# A minibinder for a winged helix-turn-helix transcriptional regulator from Actinomycetes

Target: MVEPDDLDELLRAVASRHRRRILFEVWRRERGAGELTERLGLAPASVSEHLKVLRKTGLVTMRADGTYRLYRACPERLCRLTELIGETFPAATHDEENRHAPGERLEDE

Starting binder: DEEEEEEEESERFEKLLEIGVILGHLIIDFISENDEELSEETERFMPNLLKQFRRFLKFFKKNGLYKKFLKIFFEDLDD

Predicted starting complex, target first:
Amino acid sequence: MVEPDDLDELLRAVASRHRRRILFEVWRRERGAGELTERLGLAPASVSEHLKVLRKTGLVTMRADGTYRLYRACPERLCRLTELIGETFPAATHDEENRHAPGERLEDE
Amino acid sequence: DEEEEEEEESERFEKLLEIGVILGHLIIDFISENDEELSEETERFMPNLLKQFRRFLKFFKKNGLYKKFLKIFFEDLDD
Repeated sequence: MVEPDDLDELLRAVASRHRRRILFEVWRRERGAGELTERLGLAPASVSEHLKVLRKTGLVTMRADGTYRLYRACPERLCRLTELIGETFPAATHDEENRHAPGERLEDE
Repeated sequence: DEEEEEEEESERFEKLLEIGVILGHLIIDFISENDEELSEETERFMPNLLKQFRRFLKFFKKNGLYKKFLKIFFEDLDD
């Protein structure tokens, strides 16, 4: 279930090194929690909690087939995170300084 | 109170540093894949991620935060 876009929740979800590795591990293919536990070397309860956080934010989706649960990263949600960061980033905070030195203070090509 | 204003600005810079570090880690994770089998969503995702990261680096350089960003970033990679 995908809830409203919440930048702070998305940022918190990807701030964890372990959660980023889970995202990477399930980016190209679905994996079960047991497989993730083995690949990460973490306790099963830790992996379960990480998956719960990732699912709550929509960064990971789960497909259930009876007792089997398979997880996959959702690239659209991560892309949405970068859009939210761009929308709330106060790059224009020093817009007046940028105007006084247009492009020269910025990294030229 | 001028000291309070400086502290609020410092807190904002710390938040932006955290975001920038996260963006950098995400980029490294996906560049390390180095695989032509990246999905179409990855192709769509990666340009925007790089754009935002570049904006953060410019901000860090302009505000004297670039060395601090690099220190934090590489300490996290050293695991």

All structures and binding outcomes described here were computed, and none was measured in an experiment.

## The second helix and the target's T82

The first mutant changed N to Q at binder position 48, and predicted affinity increased. Both amides hydrogen-bonded to the target's T82, so the longer glutamine may simply have reached it more comfortably. Although the binder's F30 lost contact with target L78, this became the working design.

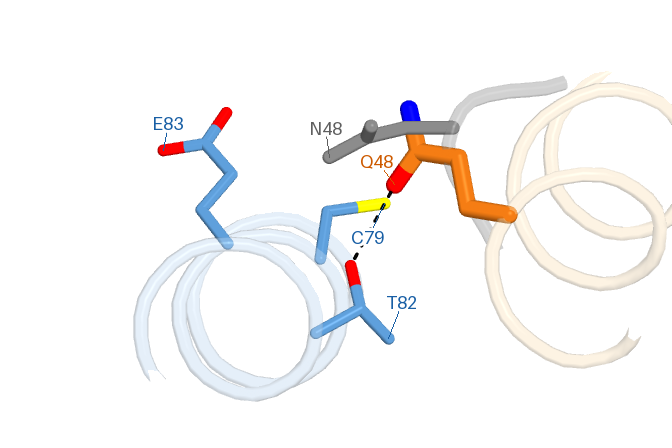
N to Q at position 48, with the old side chain gray, the new one orange, and target C79, T82 and E83 blue. Throughout, dashed lines are the polar contacts of just the one model drawn; only those that persist from model to model count as bonds in the text.

Changing K to I at position 15 and Q to V at position 48 was expected to hurt. The mutant could not be placed reliably on the target. K15, in the first helix, had formed a salt bridge with target D8, and Q48 had hydrogen-bonded to T82. Hydrocarbon side chains can do neither, so either loss could have mattered.

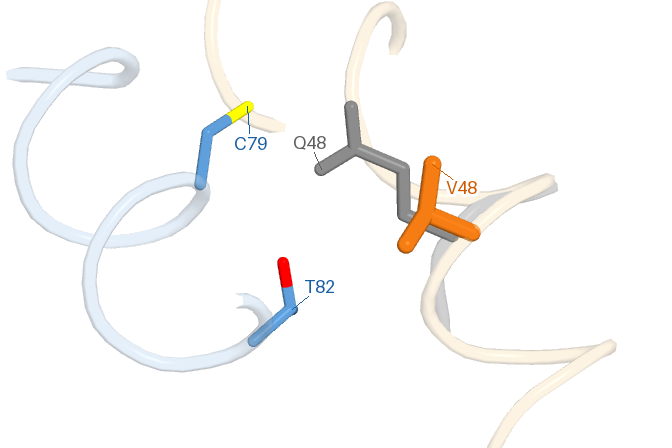
Q to V at position 48, laid onto the earlier pose, beside target C79 and T82.

The next mutant combined L to I at position 26, Q to E at 52 and F to I at 59. It was far inferior by the score, with no dependable binding geometry. L26 had nestled against target V14, R20 and F24, Q52 had grazed T82, I85 and G86, and F59 had rested on F89. Altered branching, a new charge and a lost ring were all possible causes.

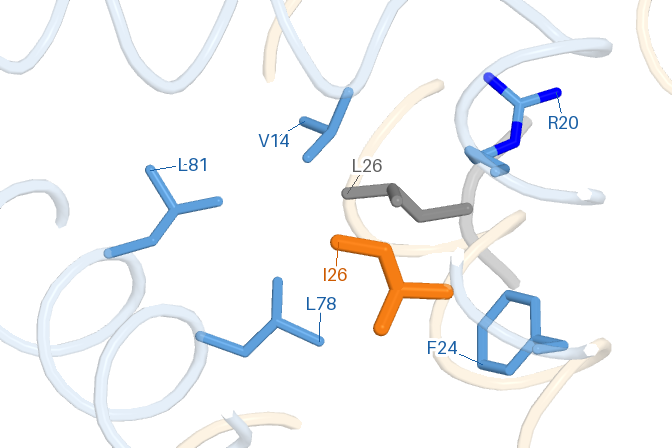
L to I at position 26, among target V14, R20, F24, L78 and L81.

## The connecting loop and the first helix

With E to N at position 37, predicted affinity decreased. This loop glutamate had formed a salt bridge with the target's R28, whereas the shorter, neutral asparagine found no lasting partner. The binder's F30 regained target L78, but that apparently did not make up for the lost charge pair.

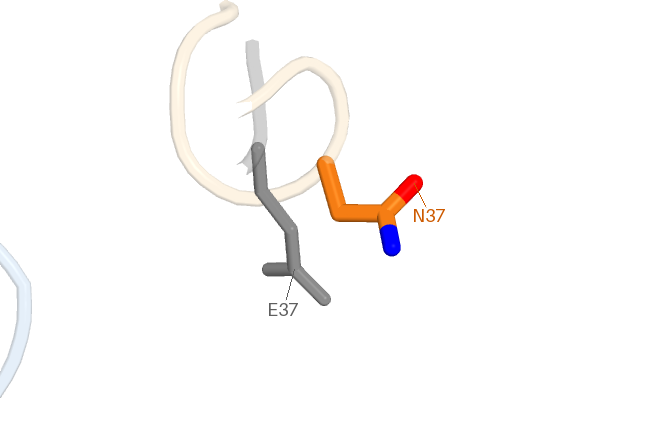
E to N at position 37, with the old binder laid onto the new pose and no target residue close enough to draw.

For I to R at position 27, the predicted effect was strongly negative, and the placement of the binder became uncertain. I27, in the first helix, had made no persistent contact with the target, so the contacts did not explain the result.

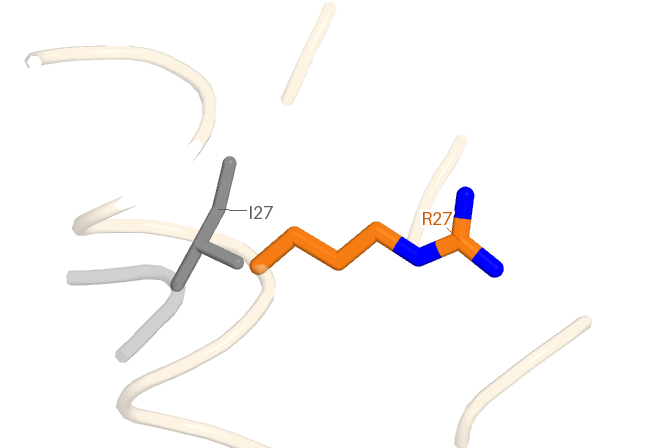
I to R at position 27, laid onto the earlier pose, with no target residue close enough to draw.

Three first-helix mutations came together: D to E at position 29, F to M at 30 and N to F at 34. The mutant was superior by the score. E29 kept the aspartate's salt bridge to target R20 and its contact with F24, and M30 lay against F24 and W27 as the phenylalanine had. N34 had brushed F24, W27 and R28, but F34 had no stable partner in this model, and the binder's L26 lost target V14. No new contact accounted for the gain, and all three mutations entered the working design.

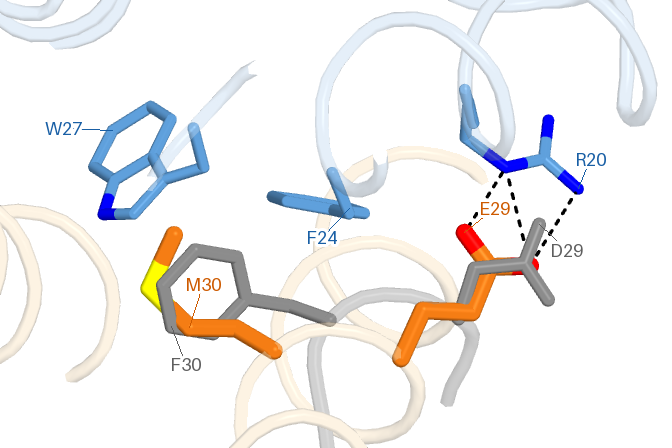
D to E at position 29 and F to M at 30, facing target R20, F24 and W27.

## Both helices, from W27 to T93 of the target

Predicted affinity fell sharply with L to M at position 16, M to Y at 30 and Q to W at 48. No trustworthy complex emerged. L16 had touched target F89, M30 had covered F24 and W27, and Q48 had leaned on C79 while hydrogen-bonding to T82. The larger rings may have fitted poorly, but no mutation could be singled out.

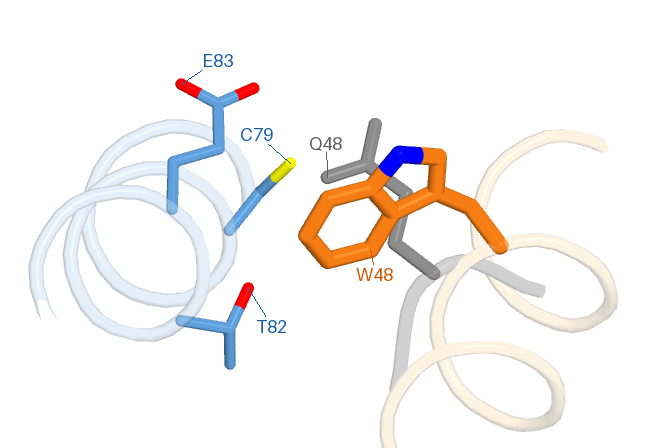
Q to W at position 48, beside target C79, T82 and E83.

A mutant with L to V at position 16, L to M at 49 and R to L at 55 was inferior by the score. V16 still reached target F89, M49 pressed on T82 more firmly than the leucine had, and L55 met T93 where the arginine had skimmed A92. The binder's L26 and F59 also picked up target L78 and A92, respectively. More contact thus did not mean a better prediction.

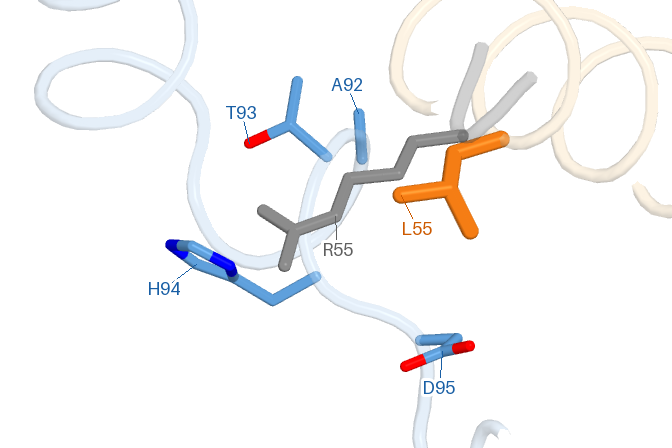
R to L at position 55, near target A92, T93, H94 and D95.

On its own, R to E at position 55 had a negative predicted effect. A glancing contact with target A92 gave way to one with T93, while the binder's E37 and Q52 settled against R28 and I85, respectively. Since the nearby stretch of the target includes the acidic D95 and E96, removing a positive charge may have been costly both here and with leucine.

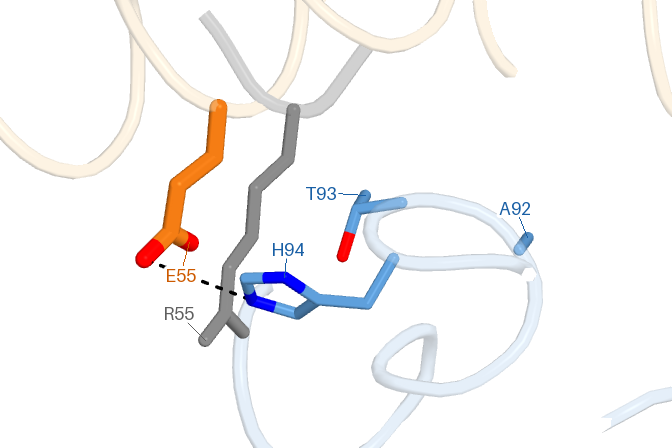
R to E at position 55, near target A92, T93 and H94.

Together, E to D at position 29, M to I at 30 and Q to F at 48 were expected to hurt badly. D29 preserved the salt bridge to target R20, but I30 reached only F24 and no longer W27. F48 touched T82 without the glutamine's hydrogen bond or C79 contact, and the binder's T42 lost its hydrogen bond to W27. Weaker anchoring at both W27 and T82 was a plausible explanation.

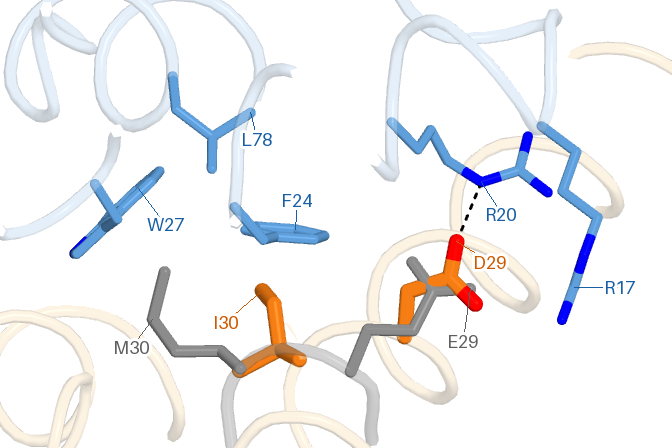
E to D at position 29 and M to I at 30, with target R17, R20, F24, W27 and L78.

## Along the second helix

Changing F to Y at position 59 and N to A at 63 left predicted affinity essentially unchanged. Neither position engaged the target consistently before or after, which fitted a peripheral role. The binder's R55 gained a hydrogen bond to target T93 without evident benefit, and the working design stayed as it was.

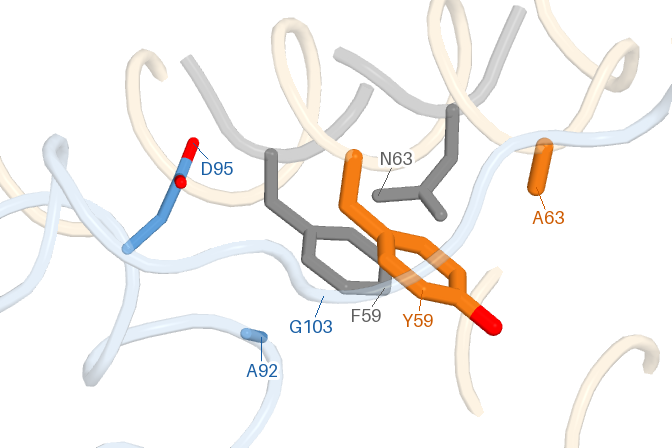
F to Y at position 59 and N to A at 63, with target A92, D95 and G103.

Q to K at position 52 lowered predicted affinity. The glutamine had sat against the target's T82, while the lysine turned toward G86 and T93. Those uncharged neighbors offered it no salt bridge, so leaving T82 was probably a poor trade.

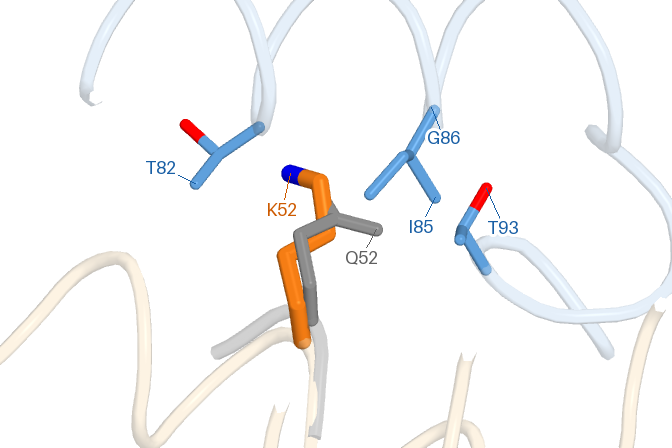
Q to K at position 52, among target T82, I85, G86 and T93.

The mutant with L to H at position 49 was far inferior by the score and had no well-defined position on the target. L49 had only lightly touched target T82, too little to explain such a drop directly. Since the binder had still docked with methionine here, a nonpolar side chain may have been needed to support its helices.

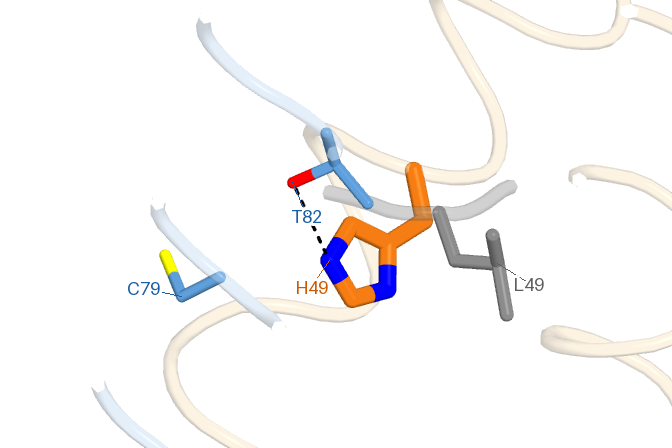
L to H at position 49, beside target C79 and T82.

## The first helix and the flanking contacts

I to R at position 27 was tried again, now alongside E29, M30 and F34, and predicted affinity increased. Neither side chain held a contact with the target, and the binder's L26 lost target F24, so the interface again offered no explanation. The reversal could have reflected the changed neighbors or variability in the prediction. R27 joined the working design.

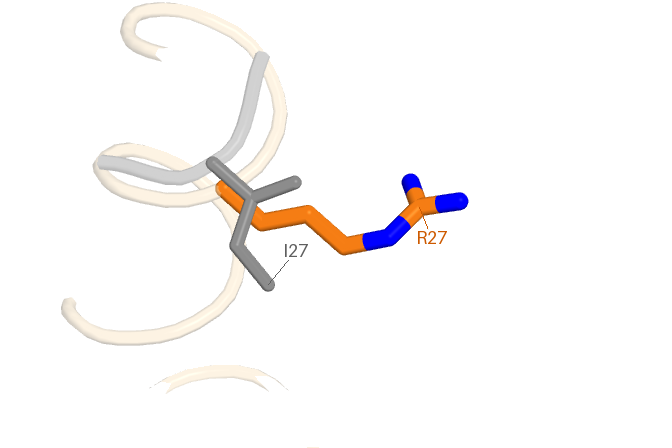
I to R at position 27, with no target residue close enough to draw.

The predicted effect of L to M at position 16 with S to T at 39 was positive. M16 kept the leucine's contact with target F89, and the binder's R12 now reached that ring too, although F45 lost target W27. In the loop, T39 skimmed W27 and R28 just as serine had. Fuller coverage of F89 may have helped, but the pair was not separated, and both mutations were carried forward.

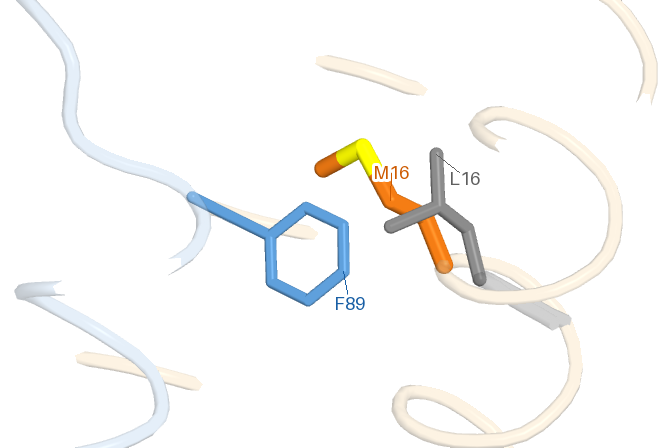
L to M at position 16, against target F89.

Combining L to G at position 26, E to Q at 41 and D to S at 79 was expected to hurt greatly, and the model gave no convincing arrangement. L26 had lain against target R20 and E41 against P75, while the binder's D79 had no regular partner. Glycine removes a side chain and tends to destabilize helices, which made it a likely but unproven cause.

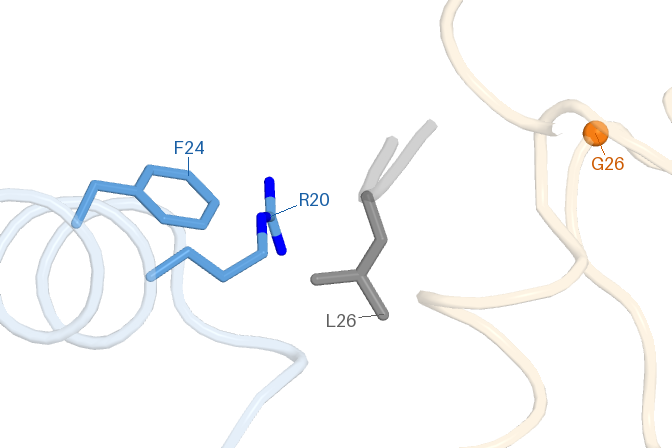
L to G at position 26, laid onto the earlier pose, near target R20 and F24.

## What the target wants

The best design carried M16, R27, E29, M30, F34, T39 and Q48. It was far superior to the start by the score, and its interface was predicted with confidence.

Final binder: DEEEEEEEESERFEKMLEIGVILGHLRIEMISEFDEELTEETERFMPQLLKQFRRFLKFFKKNGLYKKFLKIFFEDLDD

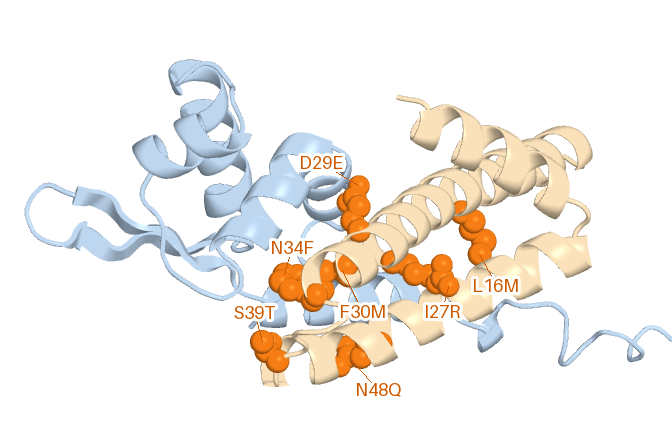
The final complex, with the target pale blue, the binder pale orange and side chains that differ from the start as orange spheres.

The predictions favored nonpolar coverage of the target's hydrophobic patches. In the final model, binder M16, I19, I22, L23 and F56 covered the surface formed by L11, A15, I85 and F89. M30 and F34 lay against target F24 and W27, L26 against R20, and F45 against L78, C79 and T82.

Around these, the models favored matched charges: binder K15 for target D8, E29 for R20, E37 for R28 and K62 for E96, though K62 also sat near the like-charged R99. Target T82 was best served by glutamines at binder positions 48 and 52, W27 by a hydrogen bond from T42, and the F89 backbone by one from R55.

The clearest things to avoid, by these predictions, were asparagine at binder position 37, histidine at 49, lysine at 52 and glutamate at 55. Valine or aromatic rings at 48 and replacements for L26 also scored poorly, but only in combination with other mutations. Arginine at 27 was favored only in the later background.